The target is an ankyrin repeat family protein from Piscirickettsia.

Target sequence: MDQVVEDTQKSFEFLLKLAKSNKGPALEKFVEKHKKLLKQRGEDQLTPLQLAICSGSIETALLFMQYGGLPALRAKFYSQKNKSSIIHYCLARGWDTIKSEHSKLSFGAFIQAAAPIMGERLFALRDIYGINPLGVAVFSGQAVATKFLLGLEFCKTTMVKHEYELVTKLREAR

Starting minibinder sequence: MDEAVREALRIHERVVEAMVRGSPEVVVHFEELKAAYRGLSPEQQEEFVRRIRKTAPIIANYMEQFVR

A model of the two together, with the target as the first chain:
């Protein structure tokens, strides 16, 4: 019992080291073997995926998302008091931003890979201000991010319908 | 109503229409809206927010909290 717990904890700590160093791709078989640990949180309340994103380890984040799937993407992001998701975080950092010298990929590259896994849920993510990822991109003036999000097929079914319906009603009342 | 507030309201309509259509031009229109809003006096800004809050509460909240 105690030895199994220690071995599991050592494996989890190694996943966190991969997250900080962006060395996940070099050790993909290790990540696959321990994929159940991708939902575990360290002392900072971050999952390995969340730590990878905060560290700018985008290649490793993509690998953790591959094995962690939708649950890893939807895990509560406790370091974000405004209820921002990991997608909001990536957009706030900037579509073309490459944070780590060890990464060749931007936060936008992560969003592009995450979008098909999230599906229409991508547009249902709202922070405490009610702003979804499309709103973050538009309000921050990120033209490339905005064009990408608007081009997704499922965007049309989850756009802010309330505002559309009210504009239409105002025009009809005239 | 002040013409400056009226102009900001016209820009706001273009933002909402572009959002509904899924037009990338929404980014340009929203930058124009932010500039127009910043050019308003505090009293004019309050009137602008008040006029759009029922129809565009998310934009109203954003302008009020983050655009000065």
């Amino acid at each position: 019992m105690d030895q199994v717990v220690e071995d599991t904890q050592k494996s989890f700590e190694f996943l966190l080291k991969l997250a900080k160093s962006n060395k996940g791709p070099a050790l993909e078989k290790f990540v696959e073997k321990h994929k159940k640990l991708l939902k575990q949180r360290g002392e900072d309340q971050l999952t390995p995926l969340q730590l990878a994103i905060c560290s700018g380890s985008i290649e490793t984040a993509l690998l953790f998302m591959q094995y962690g799937g939708l649950p890893a993407l939807r895990a509560k992001f406790y370091s974000q008091k405004n209820k921002s998701s990991i997608i909001h975080y990536c957009l706030a950092r900037g579509w073309d931003t490459i944070k780590s010298e060890h990464s060749k990929l931007s936060f936008g590259a992560f969003i592009q890979a995450a979008a098909p896994i999230m599906g229409e849920r991508l547009f249902a993510l709202r922070d405490i201000y009610g702003i979804n990822p499309l709103g973050v991109a538009v309000f921050s003036g990120q033209a490339v991010a905005t064009k990408f999000l608007l081009g997704l097929e499922f965007c049309k079914t989850t756009m802010v319908k309330h505002e559309y319906e009210l504009v239409t009603k105002l025009r009809e009342a005239r | 109503m002040d013409e400056a507030v009226r102009e900001a309201l016209r820009i706001h309509e273009r933002v909402v229409e572009a959002m509904v259509r899924g037009s990338p031009e929404v980014v340009v229109h929203f930058e124009e809206l932010k500039a127009a809003y910043r050019g308003l006096s505090p009293e004019q800004q309050e009137e602008f927010v008040r006029r759009i809050r029922k129809t565009a509460p998310i934009i109203a909240n954003y302008m009020e909290q983050f655009v000065r």

All structures and binding effects described here are computed predictions, not experimental findings.

The first mutant combines E13D and F66L. Binder E13 forms a salt bridge with target R174, and F66 rests against target Y129. Introduced into the starting design, the pair produces a large loss in predicted binding and leaves no reliable pose. The shorter aspartate may fall short of the arginine, and leucine gives up an aromatic ring, but their effects cannot be separated. The start remains the working design.

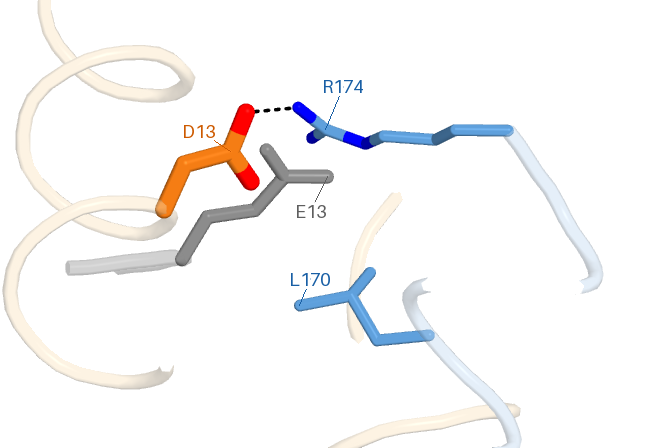
E13D near target L170 and R174, with the old side chain gray, the new one orange and target residues blue. In every panel, a dashed line is a polar contact in that particular model; the text goes by what most predictions agree on, which may be fewer bonds.

E17Q and V20L both alter helix 1, where E17 has no lasting target contact and V20 lies against target Y164. Together they leave predicted binding essentially unchanged. Q17 stays free and L20 keeps the Y164 contact, suggesting room for a slightly larger aliphatic side chain. Neither is kept.

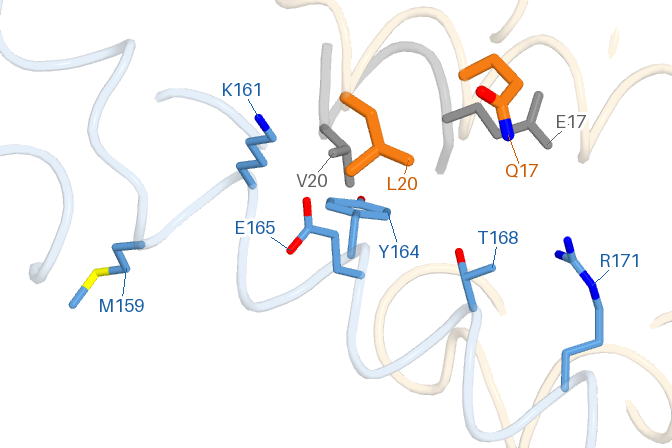
V20L and E17Q with target M159, K161, Y164, E165, T168 and R171.

V16L and K54F change residues that only graze target E163 and L166, respectively. For this mutant, predicted binding is far lower. No trustworthy pose emerges, and such faint original contacts do not explain the loss.

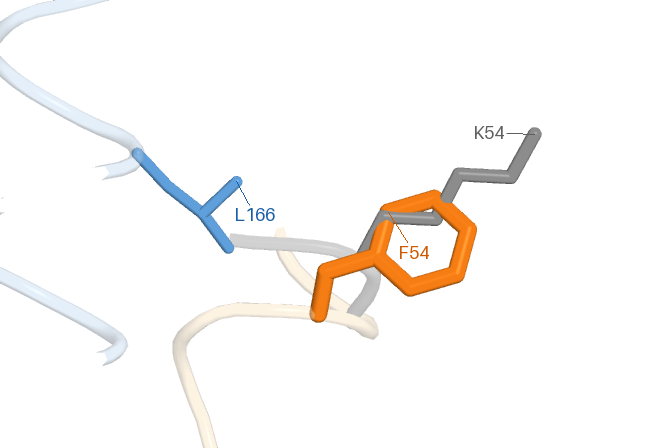
K54F beside target L166, overlaid on the working design's pose.

The next mutant carries E31R, Q65I and F66Y. Binder E31 brushes target F139, S140 and G141, while Q65 and F66 both lean on target Y129. Here the mutations sharply lower predicted binding, and the model cannot place the binder with confidence. Changing both neighbors of Y129 may disturb that patch, though the charge reversal could also contribute.

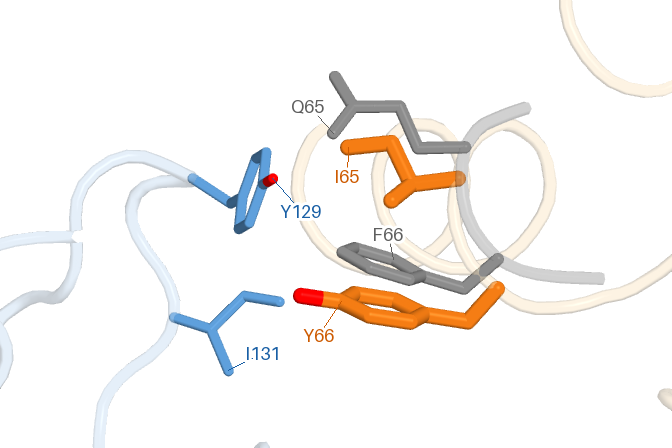
F66Y and Q65I near target Y129 and I131.

P24I replaces a helix 2 proline that sits against target K147, and A56T replaces a loop alanine against target E163. Introduced into the working design, they produce a gain in predicted binding. I24 now covers target T146, K147 and L150, while T56 retains E163. The broader nonpolar contact of isoleucine is a plausible cause, although it is not tested alone. Both mutations are carried forward.

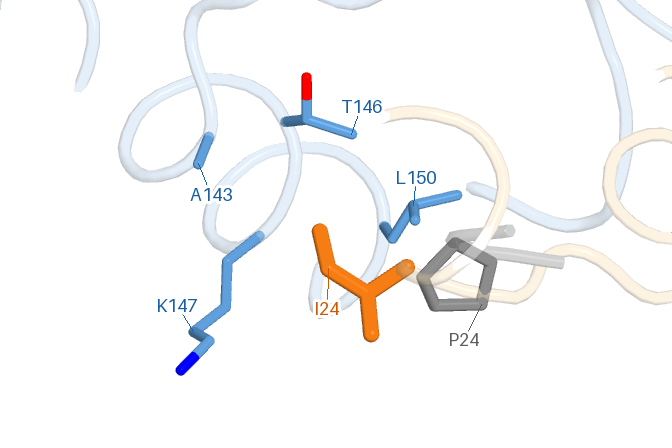
P24I with target A143, T146, K147 and L150.

T55V and F66Q come next. In the updated working design, T55 only skims target V167, and F66 still meets target Y129. The pair greatly weakens predicted binding. V55 reaches target K169 and L170, but Q66 has no stable partner, and binder M19 and T56 lose target M159 and E163, respectively. Trading the ring at 66 for a polar amide may cost more than valine adds.

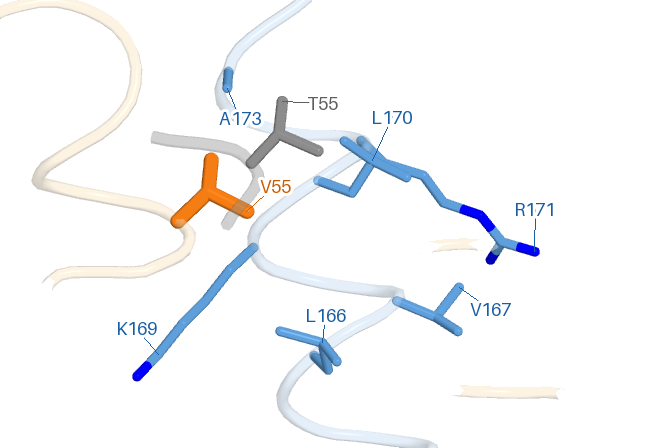
T55V near target L166, V167, K169, L170, R171 and A173.

V20H, F30N and K54D replace the valine against target Y164, the phenylalanine against target V138 and F139, and a lysine with no regular contact. For this combination, modelled binding is much lower, with no dependable pose. A small polar asparagine seems poorly suited to the hydrophobic surface that F30 covers, but the other mutations may share the blame.

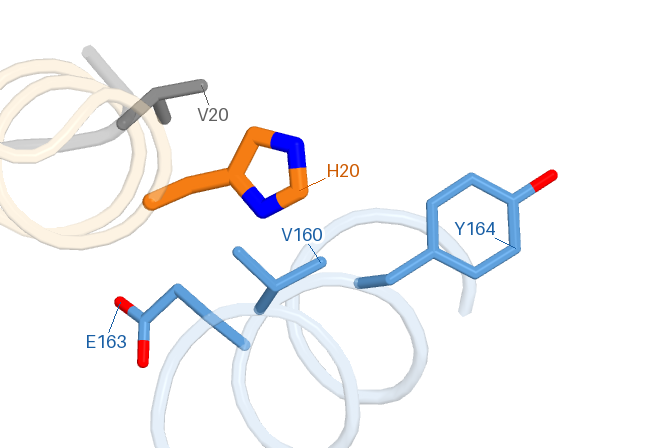
V20H near target V160, E163 and Y164.

E31R is now paired with T56G. Binder E31 lightly touches target residues 139 to 141, and T56 rests on target E163. Here predicted binding drops steeply. R31 finds no lasting partner, and G56 hardly reaches E163. Glycine removes the contacting side chain and may also loosen the loop.

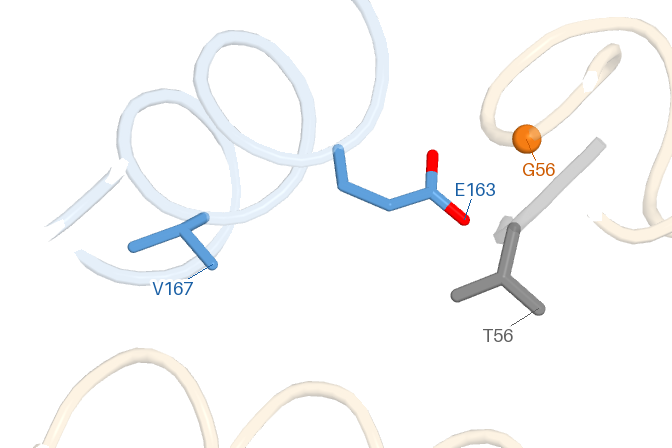
T56G beside target E163 and V167.

Another mutant joins T55V with F66Y, changing the residues beside target V167 and Y129. Introduced into the working design, they produce a large loss in predicted binding. V55 meets target L166 and L170, and Y66 stays on Y129, while binder T56 loses target E163. These contacts do not readily explain so large a drop, but an aromatic ring at 66 is evidently no guarantee.

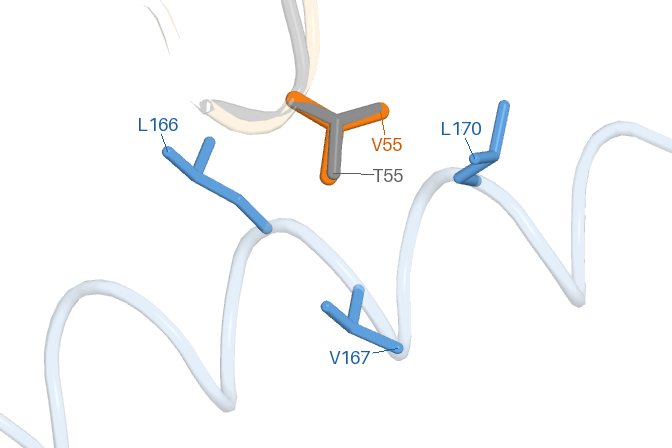
T55V near target L166, V167 and L170, with the old binder overlaid on the new pose.

I24V, F30E and I59R alter three hydrophobic residues. I24 spans target T146, K147 and L150, F30 covers target V138 and F139, and I59 also meets F139. The trio severely weakens predicted binding. The pose shifts, V24 keeps only K147, R59 scarcely reaches F139, and binder V27 loses target G141. E30 stays against V138 and F139, where burying a charge is probably costly.

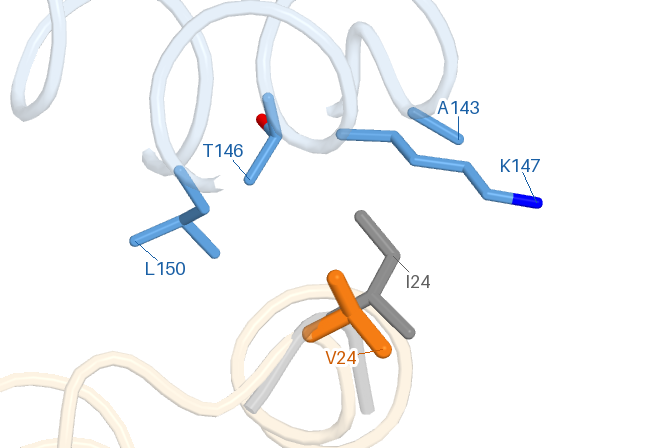
I24V with target A143, T146, K147 and L150.

V20Y and Y62F follow. V20 contacts target Y164, while Y62 both lies against target F139 and hydrogen bonds to its backbone. For this pair, predicted binding is far lower. Both new rings keep those neighbors, but F62 loses the hydrogen bond. The missing hydroxyl is a likely cause, although added bulk at 20 may matter too.

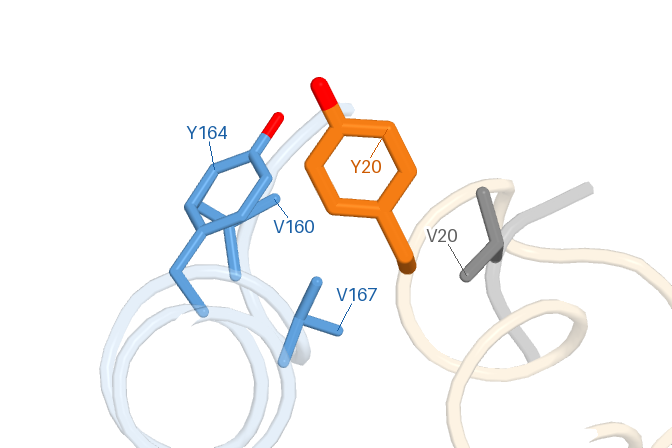
V20Y near target V160, Y164 and V167.

K34M, T55S and Y62M change the two residues that hydrogen bond to the target F139 backbone, along with the threonine grazing target V167. Here the mutations lower predicted binding substantially, leaving no credible pose. Methionine side chains cannot donate hydrogen bonds, so the loss of both polar anchors is a reasonable explanation.

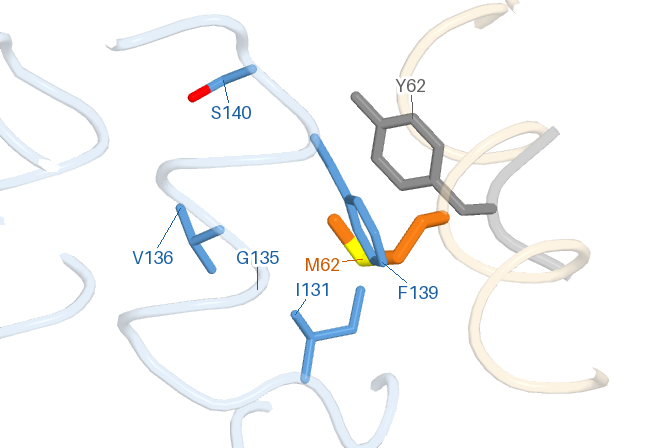
Y62M near target I131, G135, V136, F139 and S140, overlaid on the working design's pose.

V26L and F30L alter helix 2, where both residues press on target V138 and F30 also meets target F139. Introduced into the working design, they produce a large loss in predicted binding, and placement becomes uncertain. Both mutations remain hydrophobic, which suggests that this patch also demands the right shape.

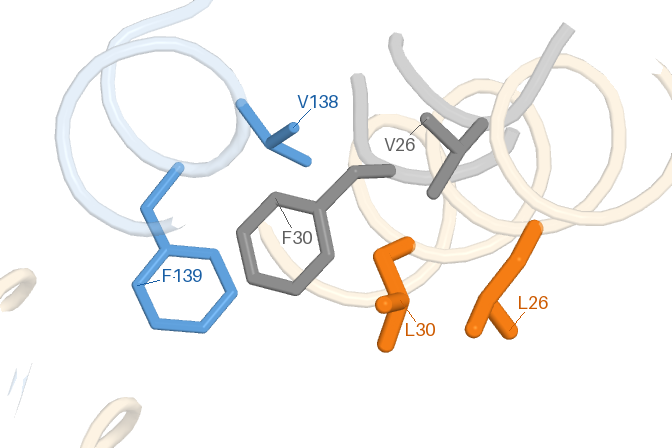
F30L and V26L beside target V138 and F139, overlaid on the working design's pose.

G22N changes a loop glycine that brushes target L150 and T157, and Y62M replaces the tyrosine bonded to target F139. Together they greatly weaken predicted binding, with no convincing pose. Losing the ring and hydroxyl at 62 could explain this even with K34 intact, though asparagine might also strain the loop.

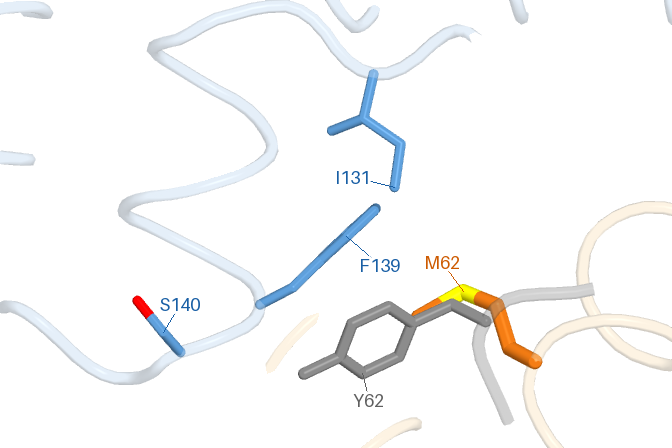
Y62M near target I131, F139 and S140, overlaid on the working design's pose.

The next mutant combines E31R, T55V and I58S. E31 skims target residues 139 to 141 and T55 skims target V167, while I58 contacts target F139 and E163, with a backbone hydrogen bond to the latter. For this set, predicted binding is higher. The pose shifts, bringing V55 onto target K169 and L170 and S58 onto target I131, while R31 has no stable contact. Binder N61 gains a hydrogen bond to the target Y129 backbone, although V27 loses target A143 and T56 loses E163.

The smaller serine may let helix 4 settle differently, but no mutation is isolated. E31R and T55V both appeared in earlier losses, so sharing in a loss does not rule a mutation out. All three enter the working design.

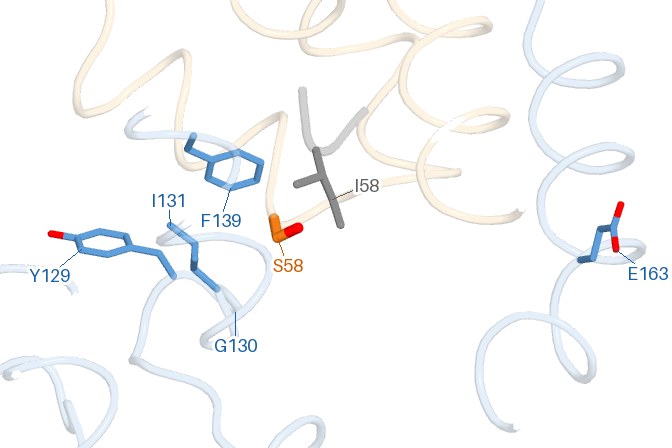
I58S with target Y129, G130, I131, F139 and E163.

F30Y, I59L and Q65N alter residues resting on target V138 and F139, on F139, and on Y129, respectively. Here the mutations sharply lower predicted binding and yield no reliable pose. Each is chemically conservative, but an extra hydroxyl, a moved branch or a shorter reach could spoil a close fit.

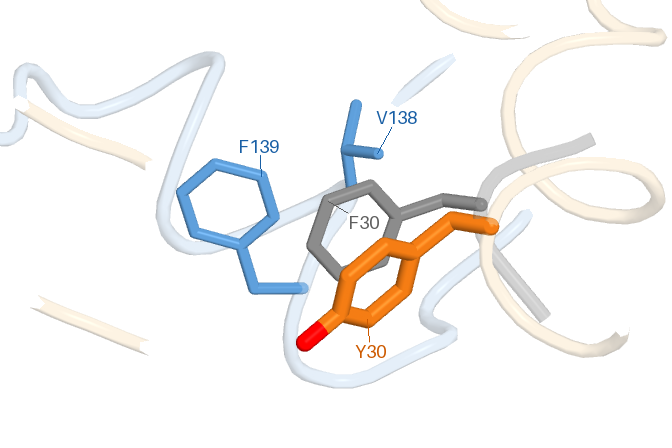
F30Y beside target V138 and F139.

M19Y and Q65H replace a methionine that now lies against target V138 and the glutamine against target Y129. Introduced into the working design, they produce a gain in predicted binding. Y19 spreads across target L134, M159 and L166, and H65 keeps Y129. Tyrosine may fill that hydrophobic patch better, and histidine offers a ring to its aromatic neighbor, so either could help. Both are kept.

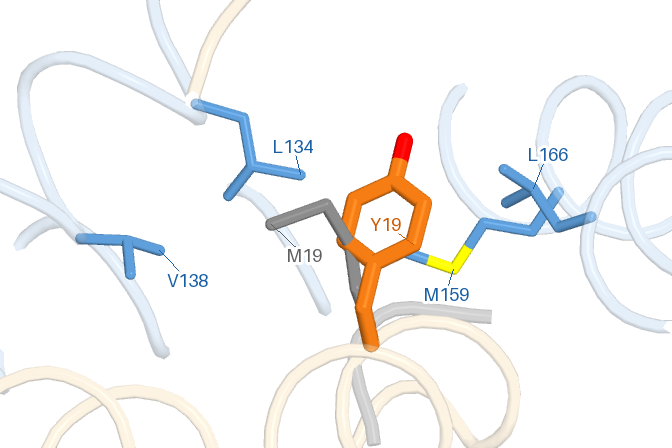
M19Y with target L134, V138, M159 and L166.

This mutant is the best design overall, with a confidently modelled interface and far better predicted binding than the start. It carries M19Y, P24I, E31R, T55V, A56T, I58S and Q65H.

Final sequence: MDEAVREALRIHERVVEAYVRGSIEVVVHFRELKAAYRGLSPEQQEEFVRRIRKVTPSIANYMEHFVR

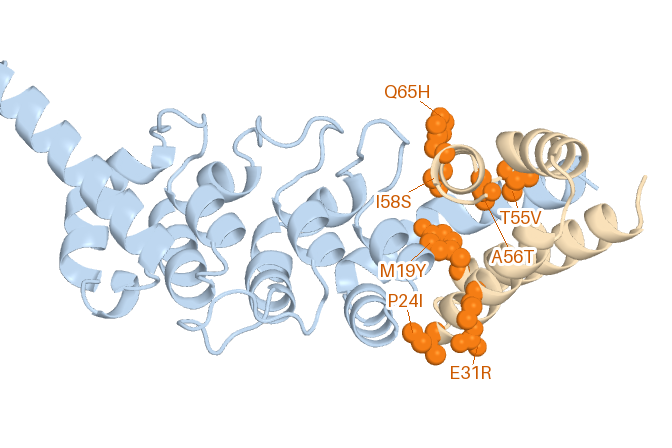
The final complex, with the target pale blue, the binder pale orange and side chains that differ from the start as orange spheres.

The predictions favor a hydrophobic core around target V138 and F139, supplied by binder V26, F30 and I59, with K34 and Y62 hydrogen bonding to the F139 backbone. At target Y129, they favor rings at binder positions 65 and 66 and a hydrogen bond from N61, with a small residue at 58 beside target I131. Around this core, the favored arrangement sets binder Y19 against target L134, M159 and L166, and I24 and V27 around target T146. Binder V16 and V55 cover target L170, and E13 reaches target R174.

The predictions argue against polar or reshaped side chains at binder position 30, removing the hydrogen bond donors at 34 and 62, and replacing F66. Position 20 is safest kept aliphatic. Since every mutant changes several residues, these preferences are inferences from combinations.